# Fitting a minibinder to the XerD recombinase domain

How does a small protein cover a greasy surface while satisfying the charges around it? That is the problem posed by this site on the Tyr recombinase domain of XerD, a tyrosine recombinase from *Xanthomonas axonopodis* pv. *citri*. Leucines and aromatic rings offer nonpolar contact, but they lie among glutamates, histidines and arginines that need water or polar partners.

The target sequence: SLPKALTESQIEALLAAPDLDTPAGLRDRAMLELMYAAGLRVSELVNLPAVGVNLRQGVLRVTGKGSKDRLVPLGEESQHWLERYLREARPLLAANKPVAAVDGQVPLFIDVSRQPLSRQQFWALVKRYAAVAGIDPATVSPHGLRHSFATHLLNHGADLRALQMLLGHSSLSTTQIYTLVARQHLQKLHA

The starting minibinder, 67 residues long: SRFREIIAAAYLLQLLQNGGNPDPEVFSEREFRRTLRVFRRRRSSPRGARRLRTIEPLLRRWRRLRR

This is the structural model for those sequences.
């Protein structure tokens, strides 16, 4: 059977949990938006280079295993929070100093030492924000968040093709996608 | 909503990755229309205007191919 999705209200509370009056909070808001709505792995998110962001075109260039690039579409909310991070938070986190390259590329998301967060550090932040949002941190997982995203897309009229396009590079299987579509179809018949 | 924005962005990207050749057997008219509505709401912004200029010719081509 399919695991229970977090509700849209729970997701919105999670995304809103960071303190936007701080540079780190604004960074965290942008990171949460990308993790949820762009389907990035945590490793891809924390390693995202600054040059990978194309806000004019509304895409991210993400380099995966084997140095293969892929383009990830951005919705307007993702672009909004990235723009705010870049304008309002990143210069303060950098103390207006240059950010050094890590493995040949300047990181997009940085801490106060101008270094990227580790995967463990970011996931710990997600668990803390879940607690602030009233979500049991033990129930939050990368798979569960991707399942929630798929469920919410379906609720907003995504058809199978849109789900495959948006989730085809994520960890959700084709079988899981078909199961979600079939479940929605049955719910409409029995409503 | 954020979800309609994400779906629209995905459709535009998919169309562009297909070389701008929409196949009526593959792309639904309903989703094409929904995508246009999203970008039309954003037409006053530079990104929204650019996306609209990109997708409108593809829709006209799609309609011709459907015939």
């Amino acid at each position: 059977s399919l695991p229970k999705a977090l509700t849209e209200s729970q997701i919105e509370a999670l995304l809103a949990a960071p303190d936007l009056d701080t540079p780190a909070g604004l960074r965290d808001r942008a990171m949460l938006e990308l993790m949820y709505a762009a389907g990035l792995r945590v490793s891809e998110l924390v390693n995202l280079p600054a040059v990978g962001v194309n806000l004019r075109q509304g895409v991210l260039r993400v380099t995966g295993k084997g140095s293969k690039d892929r383009l990830v579409p951005l919705g307007e909310e993702s672009q909004h929070w990235l723009e705010r991070y870049l304008r309002e938070a990143r210069p303060l986190l950098a103390a207006n100093k240059p950010v050094a390259a890590v493995d040949g590329q300047v990181p997009l998301f940085i801490d106060v030492s101008r270094q990227p967060l580790s995967r463990q550090q970011f996931w710990a932040l997600v668990k803390r924000y879940a607690a602030v949002a009233g979500i049991d941190p033990a129930t939050v997982s990368p798979h569960g968040l991707r399942h929630s995203f798929a469920t919410h897309l379906l609720n907003h009229g995504a058809d199978l093709r849109a789900l495959q396009m948006l989730l085809g590079h994520s960890s959700l299987s084709t079988t899981q996608i078909y199961t979600l579509v079939a479940r929605q179809h049955l719910q409409k018949l029995h409503a | 909503s954020r979800f309609r924005e994400i779906i629209a962005a995905a459709y535009l990207l998919q169309l562009l990755q297909n070389g701008g050749n929409p196949d009526p057997e593959v792309f639904s008219e309903r989703e094409f229309r929904r995508t246009l509505r999203v970008f039309r709401r954003r037409r006053s912004s530079p990104r929204g205007a650019r996306r609209l200029r990109t997708i409108e010719p593809l829709l006209r081509r799609w309609r011709r191919l459907r015939r």

The binder lays helix 1 along the nonpolar surface, passes a loop by the target's Arg161, and brings helices 2 and 3 up to an acidic patch around the target's Glu76. All structures and effects on binding here come from a prediction model, so they are plausible guesses rather than measurements. Each trial mutates the incumbent, the best binder so far.

## The edges of the site

What happens with p.Leu13Tyr + p.Val26Asp + p.Arg47Gln? In helix 1, Leu13 touches the target's Val59, Leu71 and Pro73, while the loop's Val26 meets target Arg161. Arg47, in helix 3, forms salt bridges with target Glu76 and Glu83 and hydrogen bonds with Gln79 and the Leu55 backbone. The combination scores below the starting design. Tyr13 hydrogen-bonds to the target's Gln57 backbone and Asp26 pairs with Arg161, but Gln47, though still hydrogen-bonding, loses both salt bridges. That loss may outweigh the gains.

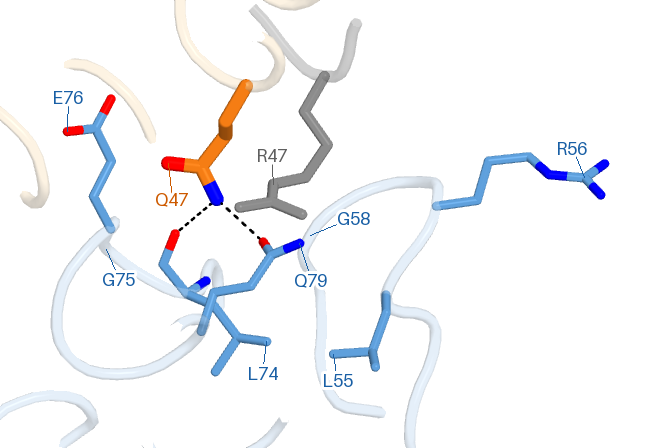
The p.Arg47Gln mutation near target Glu76 and Gln79, with the old side chain gray, the new one orange and target residues blue. Each close-up shows one of several predicted models, with close polar atoms joined by dashes; the description keeps to bonds found in a majority of the models.

How about p.Val26Thr + p.Arg41Glu + p.Leu59Arg? Val26 rests against target Arg161, while the binder's Arg41 (helix 2) and Leu59 (helix 3) have no lasting partner on the target. The variant scores level with the starting design, which stays. Thr26, similar in shape to valine, keeps its contact, and the other two remain outside the interface.

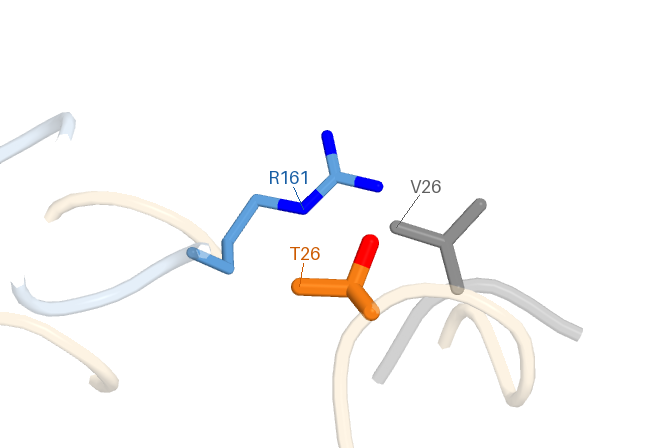
The p.Val26Thr mutation beside target Arg161.

What do two aromatic rings do, in p.Gln14Tyr + p.Val26Tyr? Gln14, in helix 1, lies against target Met165, and Val26 against target Arg161. The pair is predicted to boost binding and becomes the incumbent. Each tyrosine keeps its predecessor's partner. Broader rings may cover those long side chains better, though neither mutation can be credited alone.

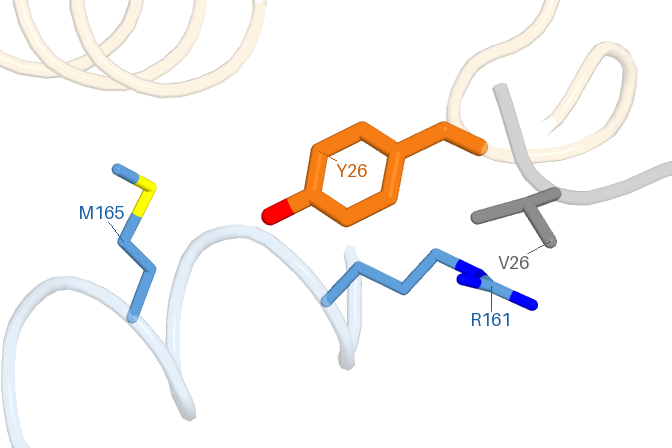
The p.Val26Tyr mutation with target Arg161 and Met165.

## The start of helix 1 and the binder's loop

What follows from p.Arg2Tyr + p.Ile6Leu + p.Asp23Glu? Arg2 forms salt bridges with target Glu12 and Glu33, Ile6 nestles among target Ala37, Phe149 and Leu166, and the loop's Asp23 pairs with target Arg161. The set is computed to be about neutral and is not kept. Tyr2 hydrogen-bonds to Glu33 and leans on target Tyr36, Leu6 loses Leu166, and Glu23 lets go of Arg161. The ring's packing may offset the losses.

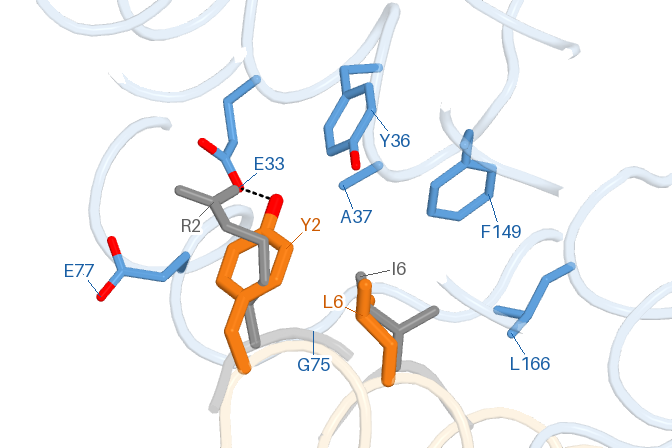
The p.Arg2Tyr + p.Ile6Leu mutations among target Glu33, Tyr36, Ala37 and Phe149.

Does the kind of positive charge matter in p.Arg2Lys? Arg2 reaches both Glu12 and Glu33 on the target, but also sits near its like-charged Arg29. Lysine scores about the same, so arginine stays. Lys2 keeps only the Glu33 bridge, a loss perhaps balanced by less repulsion from Arg29.

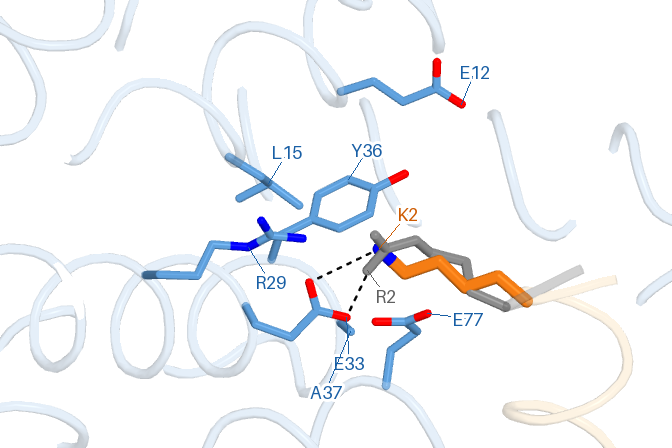
The p.Arg2Lys mutation near target Glu12, Arg29 and Glu33.

How does the loop respond to p.Asp23Phe, which replaces a salt-bridge partner of target Arg161? This mutation is predicted to diminish binding sharply, and the binder can no longer be placed reliably. Glu23 lost the same bridge without evident harm, so a likelier cause is that a bulky, nonpolar ring disturbs the loop.

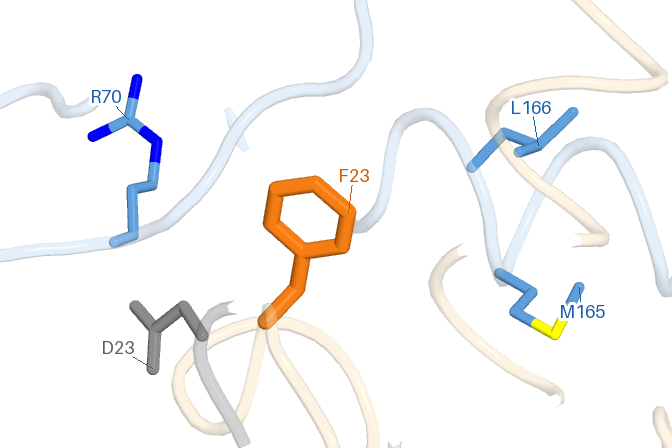
The p.Asp23Phe mutation, with the old binder overlaid on the new pose, near target Arg70, Met165 and Leu166.

What difference does one hydroxyl make in p.Phe3Tyr? Phe3 sits in a pocket lined by the target's Glu8, Tyr36, His152 and His156. The change is computed to be favorable and is carried forward. Tyr3 retains that packing and adds hydrogen bonds to Tyr36 and His152. The pocket's rings carry polar groups, which probably explains why a ring with a polar tip suits it.

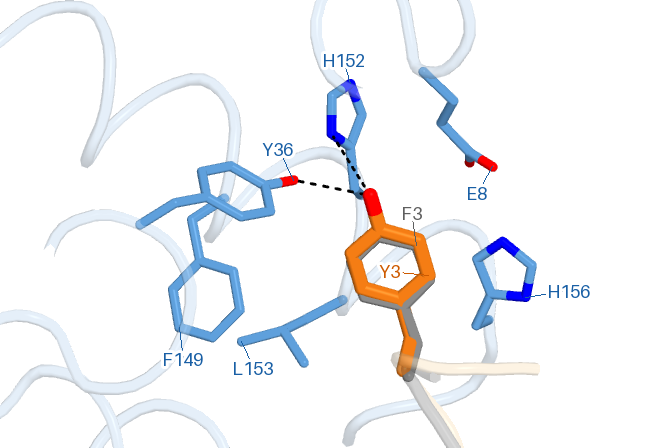
The p.Phe3Tyr mutation among target Glu8, Tyr36, His152 and His156.

Where does p.Arg4Glu + p.Tyr26Ile lead? Arg4 only grazes target His156 and Gly157, while Tyr26 contacts target Met165 and Arg161, hydrogen-bonding to the latter through its backbone. The pair scores slightly above the incumbent and replaces it. Glu4 still just brushes His156, and Ile26 touches only Arg161. Nothing in these contacts accounts for the small gain.

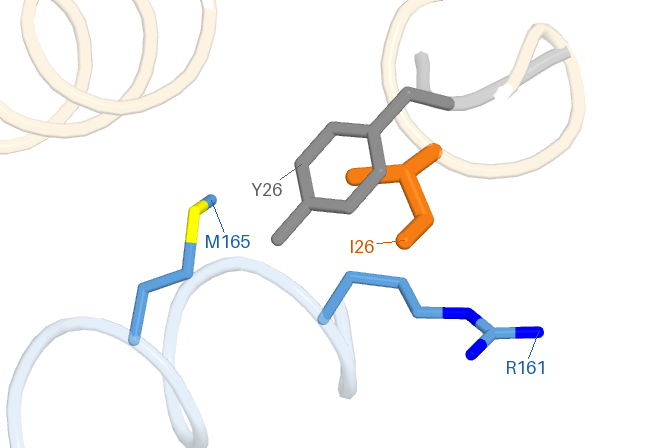
The p.Tyr26Ile mutation beside target Arg161 and Met165.

## The acidic patch and the face of helix 1

What comes of p.Tyr3Phe + p.Ala10Phe + p.Arg42Asn? Tyr3 hydrogen-bonds to target Tyr36, Ala10 touches target Leu166, and Arg42, in helix 2, lies against target Glu76. Together the mutations are predicted to diminish binding. Phe10 additionally reaches target Ala162 and Met165, but Phe3 lacks the hydrogen bond and Asn42 scarcely meets Glu76. Given its earlier benefit, the missing hydroxyl probably contributes.

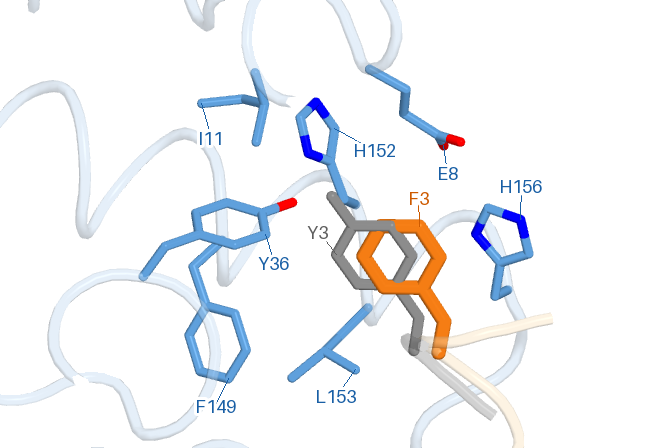
The p.Tyr3Phe mutation with target Tyr36, Phe149 and His152.

Are two cations interchangeable in p.Arg47Lys? Arg47 bridges target Glu76 and Glu83 and rests on Gln79. The lysine variant scores far below the incumbent, with no trustworthy docked arrangement. Arginine's broad, branched tip may span the acids in a way lysine cannot. The size of the drop is unexplained, however, since the variant containing Gln47 still docked.

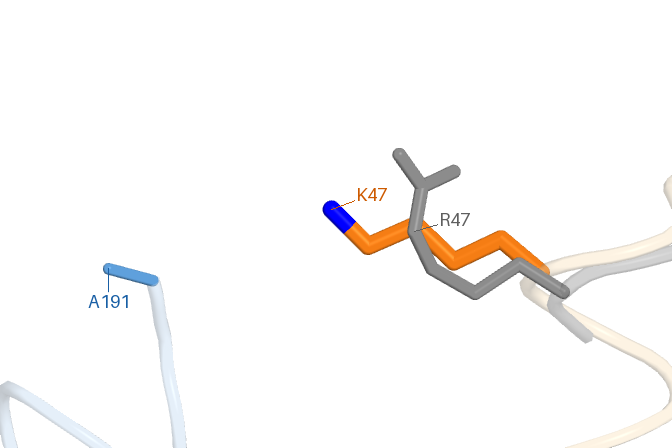
The p.Arg47Lys mutation, with the old binder overlaid on the new pose, near target Ala191.

How does p.Arg2Tyr + p.Leu13Val fare? Arg2 pairs with target Glu12 and Glu33, and Leu13 covers target Val59, Leu71, Val72 and Pro73. The result is computed to be unfavorable. Tyr2 again trades salt bridges for packing and a hydrogen bond, while Val13 reaches only Leu71 and Pro73. Because Tyr2 appeared in a neutral trial, suspicion falls mainly on the shorter valine.

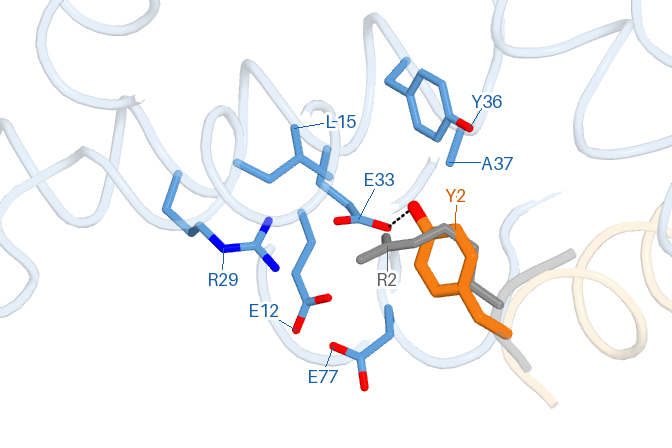
The p.Arg2Tyr mutation near target Glu12, Glu33 and Tyr36.

What about p.Ile6Thr, where isoleucine lies against target Phe149 and Leu166? It is predicted to diminish binding. Thr6 keeps only Leu166, and probably both underfills this nonpolar spot and brings a hydroxyl that is costly to bury.

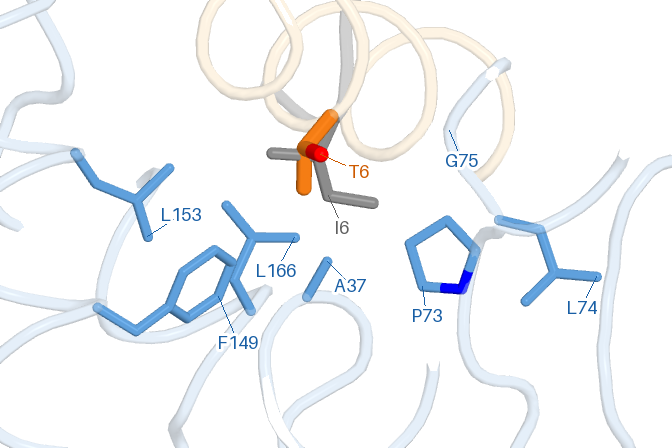
The p.Ile6Thr mutation among target Ala37, Phe149 and Leu166.

What is the effect of p.Leu13Met + p.Ile26Tyr? Leu13 spans target Val59 and the strand from Leu71 to Pro73, and Ile26 touches target Arg161. This variant scores below the incumbent. Met13 loses target Val72, while Tyr26 adds a backbone hydrogen bond to Arg161. Flexible methionine may fit less snugly, though restoring Tyr26 also undoes part of an earlier gain's pair of mutations.

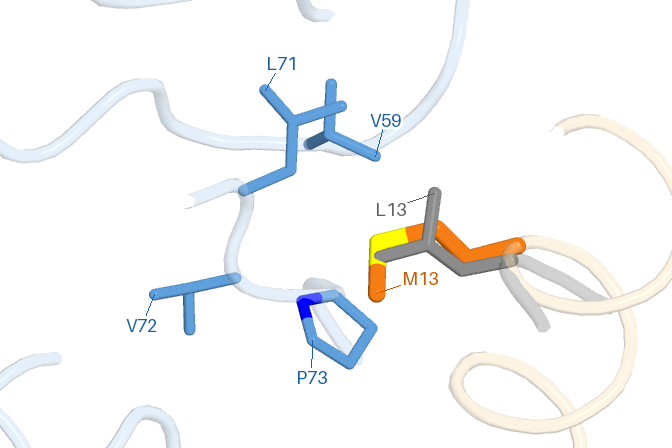
The p.Leu13Met mutation against target Val59, Leu71, Val72 and Pro73.

## From the target's His152 to Met165

Does p.Tyr3Phe + p.Arg34Tyr shift the balance? Tyr3 fills its pocket and bonds to target Tyr36, whereas Arg34, in helix 2, has no regular partner on the target. The pair scores below the incumbent, though with some doubt. Tyr34 touches target Gly157 and hydrogen-bonds to the His156 backbone, which may not repay the bond lost at position 3.

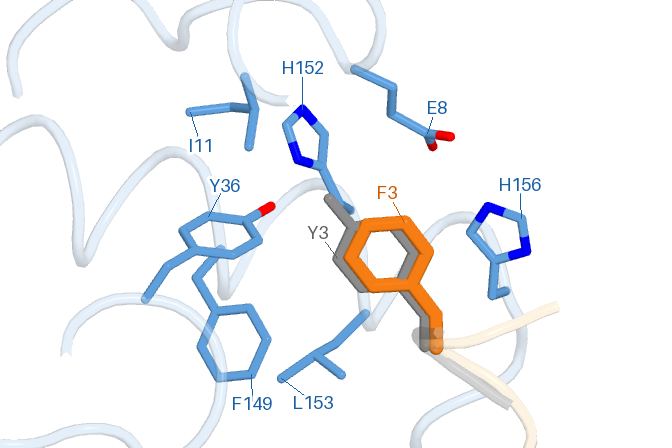
The p.Tyr3Phe mutation beside target Tyr36, His152 and His156.

What does a larger side chain do in p.Ile26Trp, where isoleucine touches only target Arg161? It is computed to be unfavorable, although the call is uncertain. Trp26 reaches target Met165 as well, while the binder's Tyr11 loses that residue, so the ring may merely displace an existing contact.

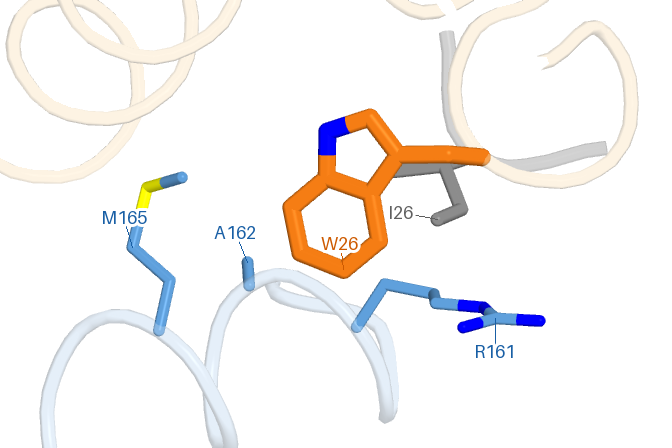
The p.Ile26Trp mutation with target Arg161, Ala162 and Met165.

How does p.Tyr11Phe + p.Tyr14Gln + p.Ile55Met play out? Tyr11 hydrogen-bonds to target Asp159 and touches Ala162, both tyrosines meet target Met165, and Ile55, in helix 3, lies outside the interface. The trio is predicted to boost binding and becomes the incumbent. Phe11 merely skims target Arg161 and Met55 stays clear, but Gln14 keeps Met165 and hydrogen-bonds to both the backbone and side chain of Arg161. Those bonds may drive the gain. Gln14 lacked them in the starting design, so its changed neighbors probably matter too.

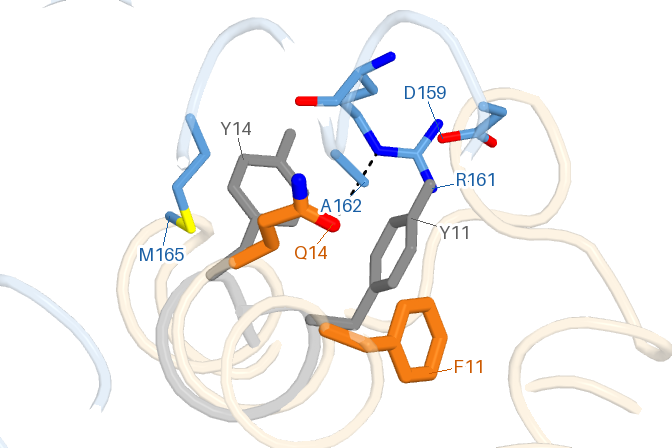
The p.Tyr11Phe + p.Tyr14Gln mutations near target Asp159, Arg161 and Met165.

## The aromatic pocket and the wider interface

What results from p.Tyr3Phe + p.Ala9Leu? Tyr3 now bonds to both Tyr36 and His152 of the target, while Ala9 hardly reaches target Pro73 and Leu74. The variant scores below the incumbent. Leu9 settles on Pro73 and Phe3 keeps the ring's packing partners, leaving the lost hydrogen bonds as a likely cost.

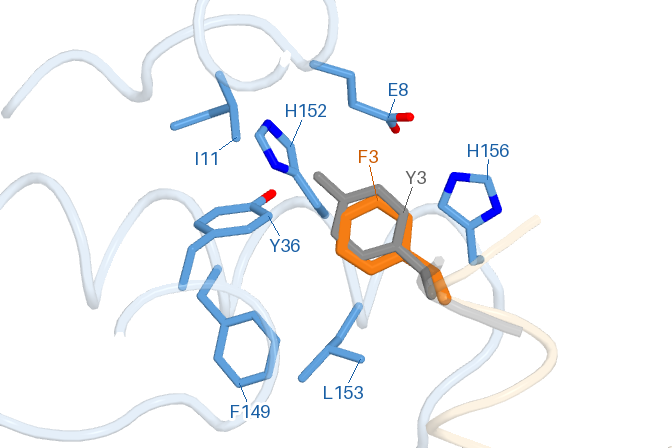
The p.Tyr3Phe mutation among target Tyr36, His152 and Leu153.

And p.Tyr3Phe + p.Arg47Leu? Tyr3 holds the same bonds, and Arg47 engages target Glu76, Gln79 and Glu83. This pairing is computed to be unfavorable. Phe3 packs without hydrogen bonding and Leu47 touches only target Gly58, so lost polar contacts at both sites plausibly contribute.

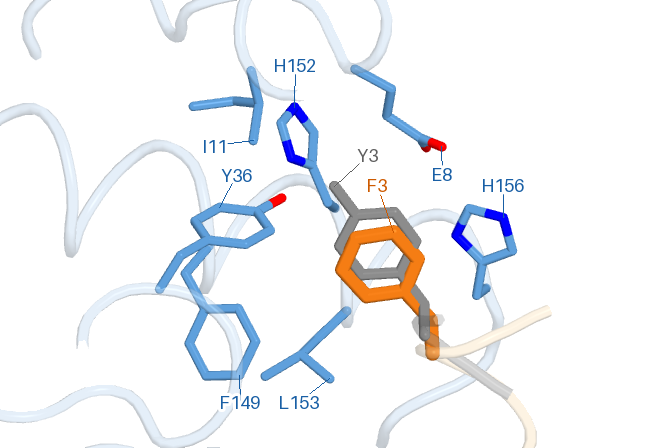
The p.Tyr3Phe mutation near target Glu8, Tyr36 and His152.

What happens with the acidic residues of p.Arg2Asp + p.Tyr3Glu + p.Phe11Glu? Arg2 pairs with target Glu12 and Glu33, Tyr3 occupies the aromatic pocket, and Phe11 lightly brushes target Arg161. The set is predicted to diminish binding greatly, and the binder's placement is too uncertain to read contacts from. Repulsion from the target's glutamates and the loss of the pocket's ring are both reasonable explanations.

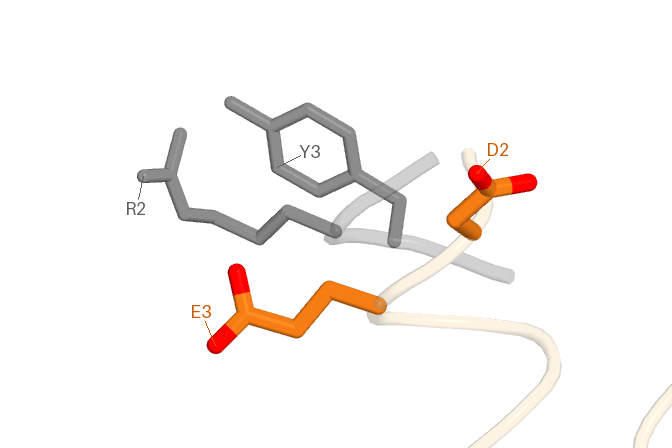
The p.Arg2Asp + p.Tyr3Glu mutations, with the old binder overlaid on the new pose.

## What this surface of XerD wants

The best design is p.Phe3Tyr + p.Arg4Glu + p.Tyr11Phe + p.Val26Ile + p.Ile55Met, with position 14 back at its original glutamine. It scores far above the start, and its interface is predicted with moderate confidence.

Its sequence: SRYEEIIAAAFLLQLLQNGGNPDPEIFSEREFRRTLRVFRRRRSSPRGARRLRTMEPLLRRWRRLRR

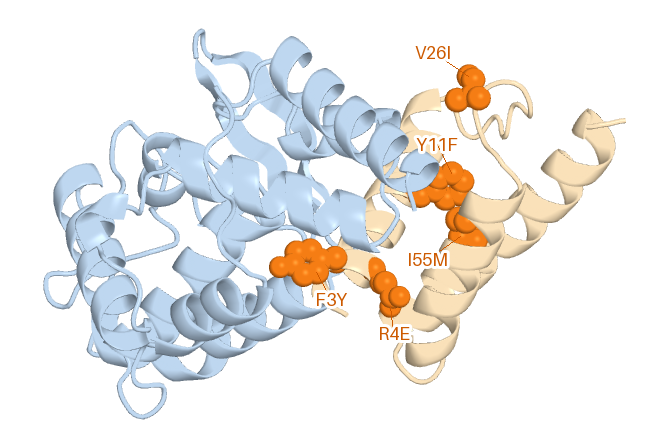
The final complex, with the target pale blue, the binder pale orange and side chains that differ from the start as orange spheres.

The predictions favor a nonpolar face on helix 1 with polar contacts at each end. Tyrosine at binder position 3 has the clearest support, filling the aromatic pocket while bonding to target Tyr36 and His152. Position 6 suits a sizeable aliphatic side chain. On weaker evidence from combined mutations, position 13 prefers leucine, and glutamine serves at 14 when it can reach target Arg161.

Around that core, the predictions favor keeping the binder's Arg47 against target Glu76 and Glu83. Position 2 accepts arginine or lysine, and position 26 tolerates several side chains, with no apparent reward for tryptophan's bulk. They argue against removing the hydroxyl at 3, placing threonine at 6, phenylalanine at 23 or lysine at 47, and making positions 2, 3 and 11 acidic together.